# Nanobody mutations at the surface of a bacterial GIY-YIG protein

The surface that the nanobody covers on its target, a bacterial GIY-YIG domain-containing protein, centres on a stretch of β-strand that offers both side chains and backbone groups as partners. Surrounding helices contribute charged residues and a hydrophobic patch, and a proline-rich tail completes the site.

Target sequence: MAHQRGIHFFVYMLRCSDGSYYVGHTDDLDTRVAQHQDGAFGGYTATRRPVVLVWSAEFASRDQAFLRERQVKRWGRAKKEALIRDDWGEIRRLGLGRDRPDRGPSNGEGPPR

Starting nanobody: QVQLVESGGGMVQPGGSLRLSCAASGFTFSYYAMSWVRRAPGKGPEWVSTINLIGDSTYYADSVKGRFTISRDNAKNTLYLQMNSLKPEDTALYYCARVNGDLENGEIFLYWGQGTQVTVSS

Folding the sequences together gives this model.
Amino acid sequence: MAHQRGIHFFVYMLRCSDGSYYVGHTDDLDTRVAQHQDGAFGGYTATRRPVVLVWSAEFASRDQAFLRERQVKRWGRAKKEALIRDDWGEIRRLGLGRDRPDRGPSNGEGPPR
Amino acid sequence: QVQLVESGGGMVQPGGSLRLSCAASGFTFSYYAMSWVRRAPGKGPEWVSTINLIGDSTYYADSVKGRFTISRDNAKNTLYLQMNSLKPEDTALYYCARVNGDLENGEIFLYWGQGTQVTVSS
């Protein structure tokens, strides 16, 4: 089983042209990033283009994505940058200590069985 | 529909080299970090390497550092693993995986390819 969900929710972080970060959530990452890049979303990012996606996370529920977005938004710059870097280190640590990532049919075993 | 298709595996002698490829489709490849994970016979999965979405940060398991190089070509939607100085213990089925950045949910890799077999023996 590759994956189990047809609709996913995302939290994402963009690096703006002035070096600041924007955090948002969406159920359509591709469309939302395109809107930011084109200026069609308006607001903070429209005047700070170009923007670059630097981090994203995928959630099965909107509530989880919303809560995570609020959490990350409140973090200062150093913590946001650590999140981006720490996600890679955390994946490495988990690979060393875990039997199984799963993202698709994930029950602690390796690739989909 | 997310698809990840690995290729480039084969049989090689110790000390040899192989280059694995993973063709991605059904999603915007450049928006996701990507990993290689391997499963040796009779063992659980072992994380091998991760590359961030723009390709400027790379991470490796200690067992492969200095021998393997992960890279990506976002224009071609392709992930690569250059494997040099191969050892018998590198024998495994190698999978390409799309990374989820939220480790608090415990689901790091939602999508996997079918794997490509690497066999290192004389």
């Amino acid at each position: 089983m590759a994956h189990q969900r047809g609709i996913h929710f995302f939290v994402y972080m963009l690096r703006c042209s002035d070096g600041s970060y924007y955090v948002g959530h969406t159920d359509d990452l591709d469309t939302r990033v395109a809107q930011h890049q084109d200026g069609a979303f308006g607001g903070y990012t429209a005047t700070r283009r170009p923007v670059v996606l630097v981090w994203s996370a995928e959630f099965a529920s909107r509530d989880q994505a919303f809560l995570r977005e609020r959490q990350v938004k409140r973090w200062g710059r150093a913590k946001k940058e650590a999140l981006i870097r720490d996600d890679w280190g955390e994946i490495r640590r988990l690979g060393l200590g875990r039997d199984r990532p799963d993202r698709g049919p994930s029950n602690g075993e390796g690739p989909p069985r | 529909q997310v698809q990840l298709v690995e290729s480039g595996g084969g049989m090689v002698q110790p000390g040899g080299s192989l280059r694995l490829s993973c063709a991605a489709s059904g999603f915007t490849f450049s928006y996701y970090a990507m990993s290689w994970v391997r499963r040796a016979p009779g063992k659980g999965p072992e994380w091998v390497s991760t590359i961030n979405l723009i390709g400027d940060s790379t991470y490796y398991a200690d067992s492969v550092k200095g021998r393997f190089t992960i890279s990506r070509d976002n224009a071609k939607n392709t992930l690569y693993l250059q494997m040099n100085s191969l050892k018998p213990e590198d024998t495994a089925l190698y999978y390409c995986a799309r990374v989820n950045g939220d480790l608090e949910n415990g689901e790091i890799f939602l999508y996997w390819g079918q794997g490509t077999q690497v066999t290192v023996s004389s």

All structures and binding effects described here are computed predictions rather than measurements. Numbering is sequential along each chain and follows no antibody scheme. Every mutation is in the nanobody, and each design is compared with the baseline, the best design up to that point.

## Gly101 to Phe, Phe109 to Arg and Leu110 to Met

Mutating Gly101 to Phe, Phe109 to Arg and Leu110 to Met gives a design that ranks far lower. All three lie in CDR3. Originally, Gly101 grazes target Trp55, Ser56 and Ala57, Phe109 brushes target Gly104, and Leu110 rests against target Glu58. The variant cannot be placed reliably, so crowding of the strand by Phe101 is only one possible cause.

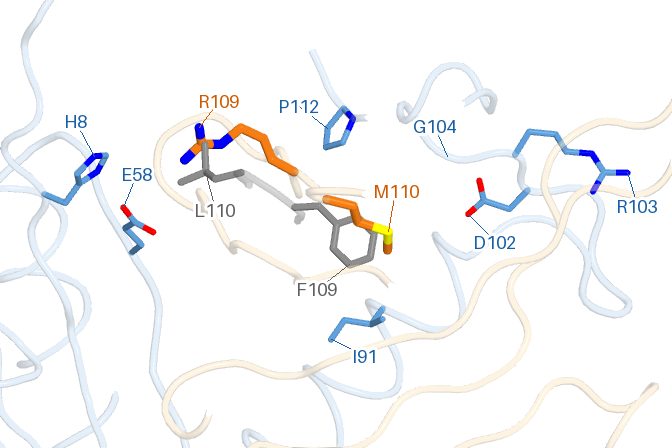
Phe109 to Arg and Leu110 to Met, with old side chains in gray, new ones in orange and target residues, including Glu58 and Gly104, in blue. These views use one predicted model apiece and draw its polar contacts as dashes; the text counts only contacts that most of the models share.

## Gly101 to Phe and Leu110 to Ala

Gly101 to Phe with Leu110 to Ala is predicted to be very harmful. Although Phe109 is retained, no dependable binding geometry emerges. A ring may not fit where glycine approaches the strand, and alanine offers less surface to target Glu58.

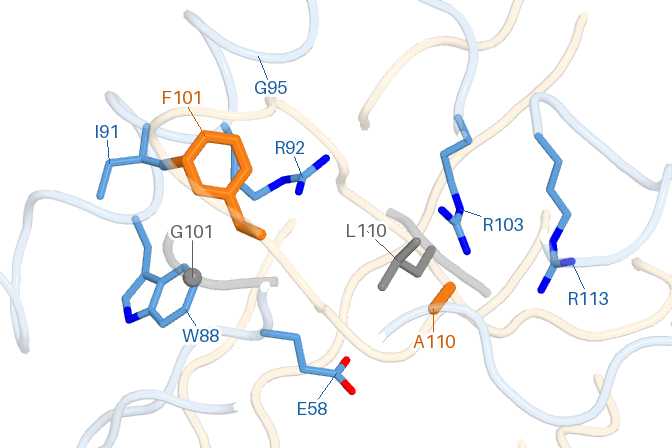
Gly101 to Phe and Leu110 to Ala, with target Glu58, Trp88 and Ile91.

## Ser35 to Ala and Leu110 to Gly

With Ser35 to Ala and Leu110 to Gly, the design scores below the baseline. Position 35 in CDR1 has no steady contact in either form. Gly110 gives up the packing against target Glu58 and only skims target His3. The nanobody shifts: its Ser57 meets target Arg85, while its Asn100 loses a hydrogen bond to the target Glu58 backbone. A looser hold on the strand plausibly explains the decline.

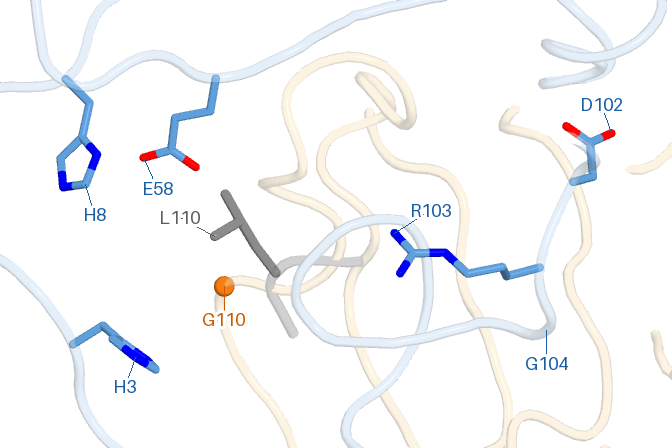
Leu110 to Gly, with target His3, His8 and Glu58.

## Tyr31 to His, Ser57 to Ala and Leu110 to Tyr

The combination of Tyr31 to His, Ser57 to Ala and Leu110 to Tyr ranks far lower. In the baseline, Tyr31 of CDR1 lies against target Leu29, Asp30, Val33 and Leu53, whereas Ser57 of CDR2 has no consistent partner. The variant's placement is too uncertain for contacts to explain the result.

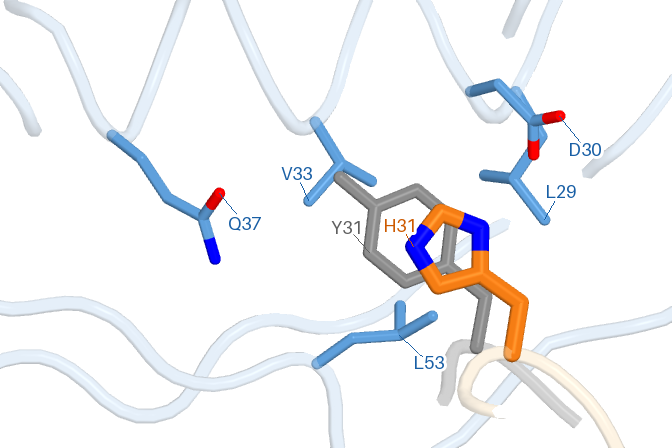
Tyr31 to His, with target Leu29, Asp30, Val33 and Leu53.

## Asn100 to Asp, Ile108 to Trp and Tyr111 to Leu

A design carrying Asn100 to Asp, Ile108 to Trp and Tyr111 to Leu is predicted to bind much worse. It has no reliable pose, but each CDR3 mutation suggests a cost. Aspartate brings negative charge toward target Glu58, tryptophan may crowd target Ile91 and Leu94, and leucine cannot reproduce the tyrosine's hydrogen bond to target His8.

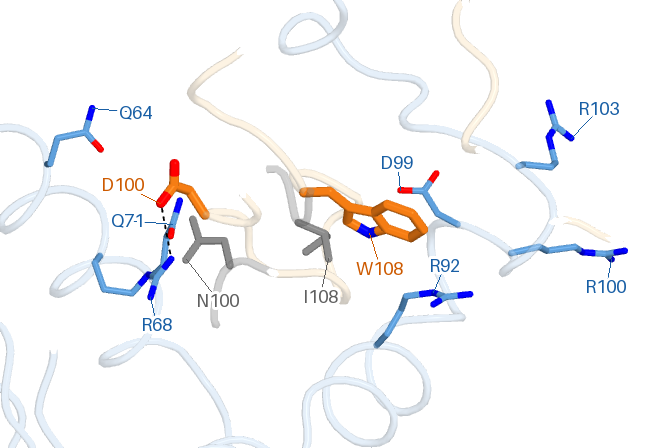
Ile108 to Trp and Asn100 to Asp, with target Gln64, Arg68 and Arg92.

## Ile108 to Leu, Phe109 to Arg and Leu110 to Ser

Changing Ile108 to Leu, Phe109 to Arg and Leu110 to Ser puts the design far below the baseline. This hydrophobic run in CDR3 originally meets target Ile91, Leu94 and Glu58. Making it more polar may undermine that packing, although the new contacts cannot be established.

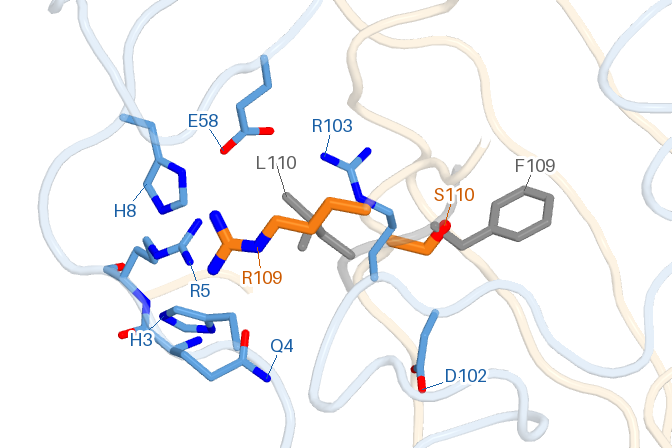
Phe109 to Arg and Leu110 to Ser, overlaid on the baseline pose, with target His8 and Glu58.

## Thr28 to His, Asn100 to Asp and Tyr111 to Lys

Together, Thr28 to His, Asn100 to Asp and Tyr111 to Lys are predicted to be strongly harmful. The original residues hydrogen-bond to the target at Asp30, the Glu58 backbone and His8, respectively. Disturbing polar anchors in both CDR1 and CDR3 could be why no convincing pose appears.

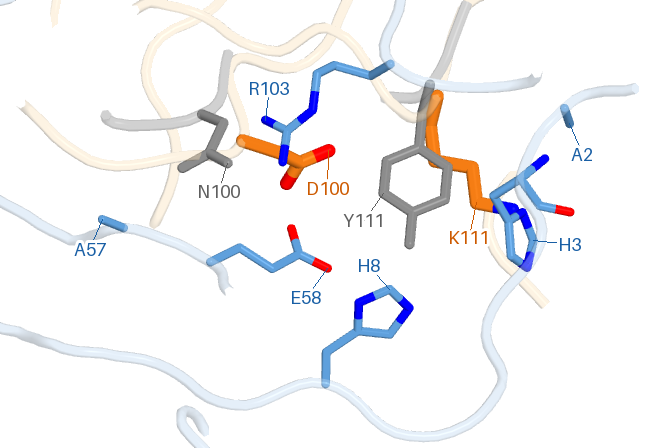
Tyr111 to Lys and Asn100 to Asp, overlaid on the baseline pose, with target His8, Ala57 and Glu58.

## Tyr31 to Leu, Gly101 to Tyr and Phe109 to Arg

The design with Tyr31 to Leu, Gly101 to Tyr and Phe109 to Arg ranks much lower. It removes a ring beside target Val33, introduces one beside the strand and adds charge to CDR3. Crowding at position 101 is again plausible, but the pose is unresolved and the effects are inseparable.

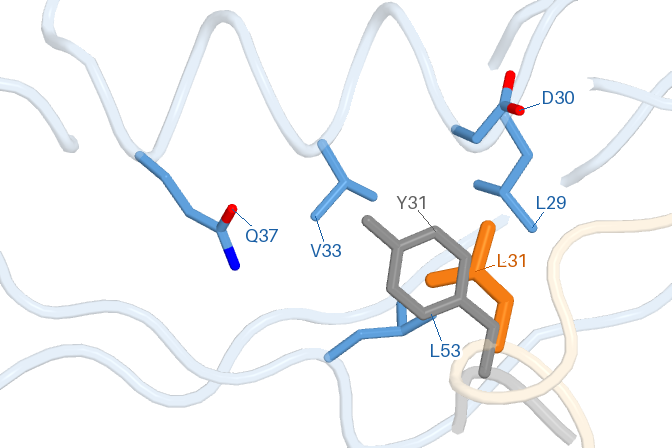
Tyr31 to Leu, with target Leu29, Asp30 and Val33.

## Tyr31 to Phe and Asn100 to Asp

Tyr31 to Phe paired with Asn100 to Asp scores far below the baseline. Both mutations nearly preserve shape, yet the nanobody loses its defined placement. Every design containing Asp100 fares badly, consistent with repulsion from target Glu58, though the missing hydroxyl at position 31 may also matter.

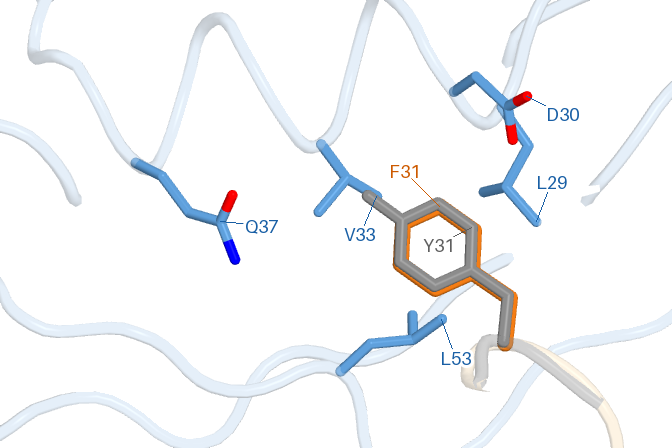
Tyr31 to Phe, overlaid on the baseline pose, with target Asp30, Val33 and Leu53.

## Tyr31 to His, Asp56 to Asn and Asn105 to Thr

With Tyr31 to His, Asp56 to Asn and Asn105 to Thr, the nanobody is predicted to bind better, and all three mutations enter the baseline. His31 loses contact with target Leu29, but keeps the packing against target Asp30, Val33 and Leu53 and adds a hydrogen bond to that aspartate. Its ring can donate to a carboxylate while still presenting a flat face, which may suit this partly polar patch. Asn56 in CDR2, like its predecessor, has no steady partner, and Thr105 in CDR3 maintains contact with target Phe59.

The pose also shifts. Nanobody Thr28 gains packing and a backbone hydrogen bond with target Asp30. At target Glu58, nanobody Asn100 moves its hydrogen bond from backbone to side chain, and nanobody Arg98 loses its salt bridge. No single mutation can take the credit, and His31 also occurs in a much poorer design above.

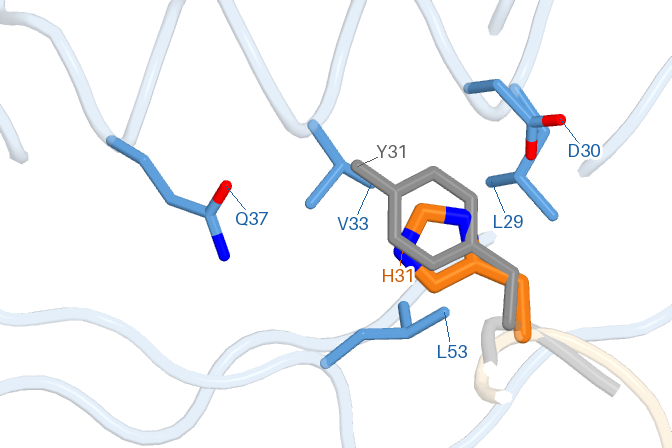
Tyr31 to His, with target Leu29, Asp30, Val33 and Leu53.

## Ser57 to Gln and Gly101 to Ser

Mutating Ser57 to Gln and Gly101 to Ser is predicted to be very harmful. In the new baseline, Ser57 lightly touches target Arg85, and Gly101 forms a backbone-to-backbone hydrogen bond with target Glu58. Even a small side chain may obstruct so close an approach, in keeping with the aromatic replacements. The variant has no trustworthy pose, however, and Gln57 could contribute.

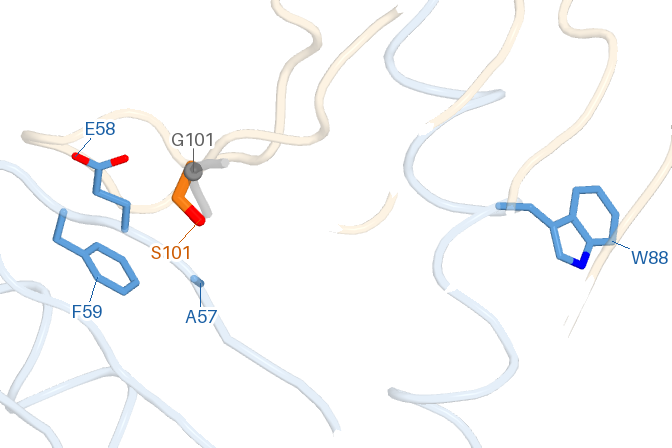
Gly101 to Ser, with target Ala57, Glu58 and Phe59.

## Tyr59 to Asn and Leu110 to Tyr

The design combining Tyr59 to Asn and Leu110 to Tyr ranks higher and becomes the baseline. In CDR2, Tyr59 lies against target Trp88 and Gly89 and hydrogen-bonds to the target Arg85 backbone, whereas Asn59 only grazes target Trp88 and Arg92. Nanobody Asn100 also loses its hydrogen bond to target Glu58.

In return, Tyr110 reaches target Leu96, while Leu110 in the preceding baseline has no steady contact. This hydrophobic packing may outweigh the losses. The two mutations are not isolated, though, and the earlier poor design containing Tyr110 suggests that context matters.

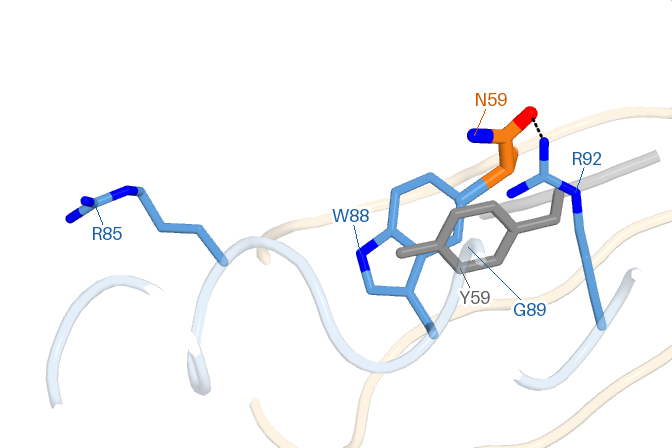
Tyr59 to Asn, with target Arg85, Trp88, Gly89 and Arg92.

## Ser57 to Ala, Asn59 to Tyr and Ile108 to Gly

Ser57 to Ala, Asn59 to Tyr and Ile108 to Gly together score far below the baseline. Alanine lacks the hydroxyl of Ser57, which now hydrogen-bonds to the target Arg85 backbone, and glycine removes the side chain that meets target Ile91 and Leu94. Either loss could matter, but the new arrangement is uncertain.

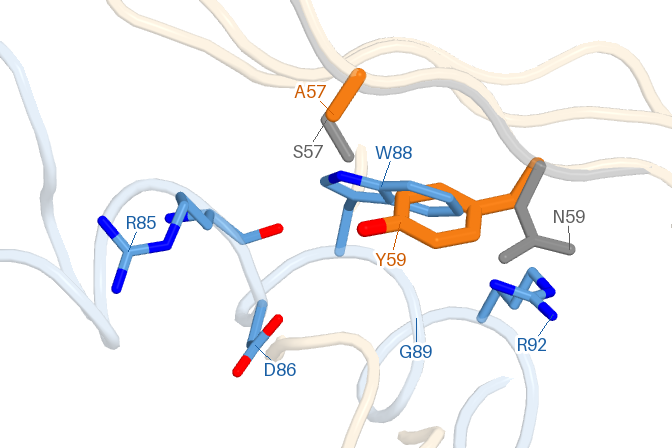
Asn59 to Tyr and Ser57 to Ala, overlaid on the baseline pose, with target Arg85 and Trp88.

## Asn59 to Tyr and Phe109 to Arg

A nanobody with Asn59 to Tyr and Phe109 to Arg is predicted to bind much worse. In this baseline, Phe109 nestles against target His8, Glu58, Phe59 and Ala60. The variant adopts a different pose, with Tyr59 against target Arg85 and Arg109 lacking a steady partner. Since earlier baselines accommodate Tyr59 and every Arg109 design fares badly, loss of the phenyl ring is the likelier cause.

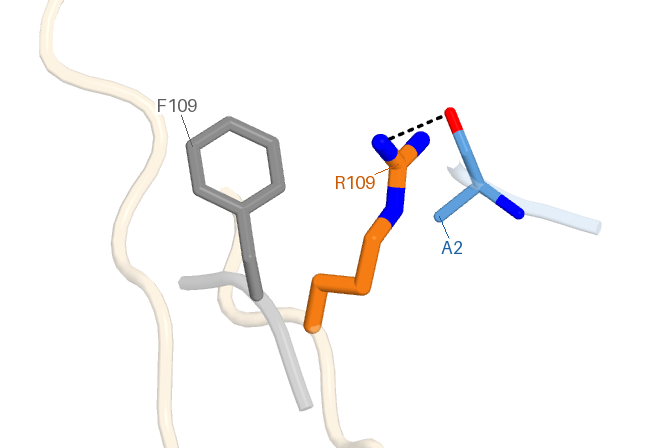
Phe109 to Arg, with the baseline nanobody overlaid on the new pose and target Ala2 shown.

## Asn100 to Leu and Glu104 to Gln

Changing Asn100 to Leu and Glu104 to Gln lowers the ranking. Leu100 contacts target Glu58, Phe59 and Ala60, but forfeits the asparagine's hydrogen bond to target Ser56. Gln104 trades a salt bridge with target Arg68 for a hydrogen bond, loses the bond to target Gln71 and meets target Trp88. As the pose shifts, CDR1 gains contacts, while nanobody Pro45 and Tyr95 leave target Pro111 and nanobody Asp102 leaves target Phe59. The new contacts apparently do not repay these losses.

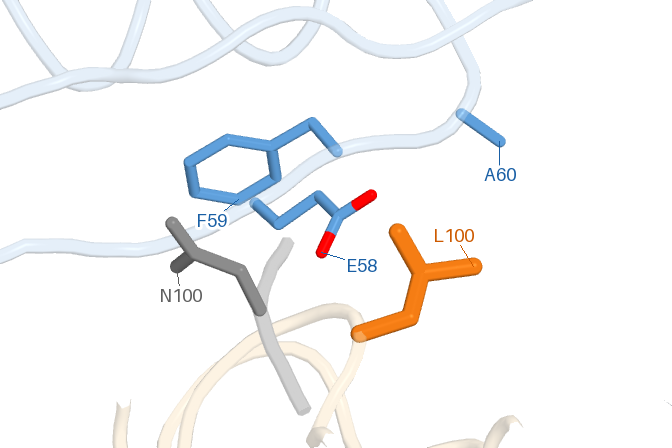
Asn100 to Leu, with the baseline nanobody overlaid on the new pose and target Glu58, Phe59 and Ala60 shown.

## Thr105 to Ser and Ile108 to Thr

Thr105 to Ser with Ile108 to Thr is predicted to be harmful. The nanobody sits differently: where Thr105 rests against target Phe59 and Gln64, Ser105 merely brushes target Phe59 and Arg68, and Thr108 loses the packing against target Ile91 and Leu94. Both mutations remove nonpolar surface that probably helps to seat CDR3.

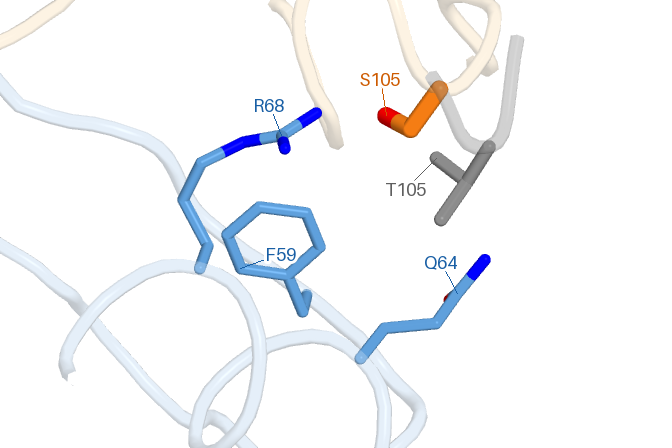
Thr105 to Ser, with target Phe59, Gln64 and Arg68.

## The final design and the target's preferences

The best design carries Tyr31 to His, Asp56 to Asn, Tyr59 to Asn, Asn105 to Thr and Leu110 to Tyr. It ranks far higher than the starting nanobody, and its interface is predicted with moderate confidence.

Final nanobody: QVQLVESGGGMVQPGGSLRLSCAASGFTFSHYAMSWVRRAPGKGPEWVSTINLIGNSTNYADSVKGRFTISRDNAKNTLYLQMNSLKPEDTALYYCARVNGDLETGEIFYYWGQGTQVTVSS

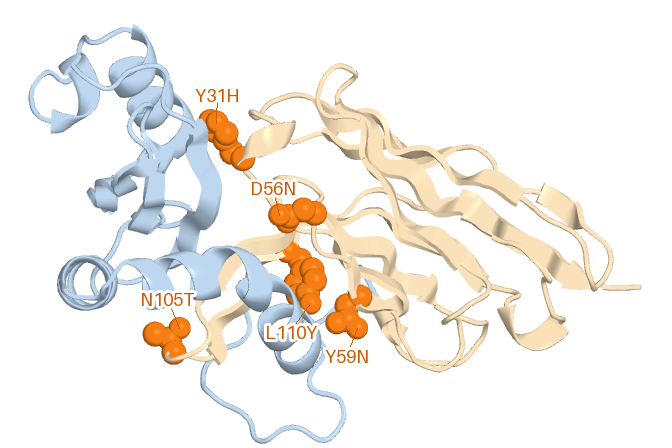
The final complex, with the target in pale blue, the nanobody in pale orange and the mutated side chains as orange spheres.

Because the mutations come in groups, preferences at single positions remain inferences. Along the target strand, the predictions favor a close approach by CDR3: a neutral hydrogen-bonding residue at nanobody position 100, glycine at 101 and phenylalanine at 109. They also favor acidic residues at 102 and 104 facing target Arg68, threonine at 105 against target Phe59, isoleucine at 108 against target Ile91 and Leu94, and, in this setting, tyrosine at 110 against target Leu96.

In CDR1, the favored Thr28 and His31 combine packing with hydrogen bonds to target Asp30. Unmutated nanobody residues complete the modelled interface, with Thr50 and Asn52 against target Trp88 and the framework against target Pro111. The predictions disfavor designs that add a side chain at nanobody position 101, place aspartate at 100 or arginine at 109, or shrink the hydrophobic side chain at 108.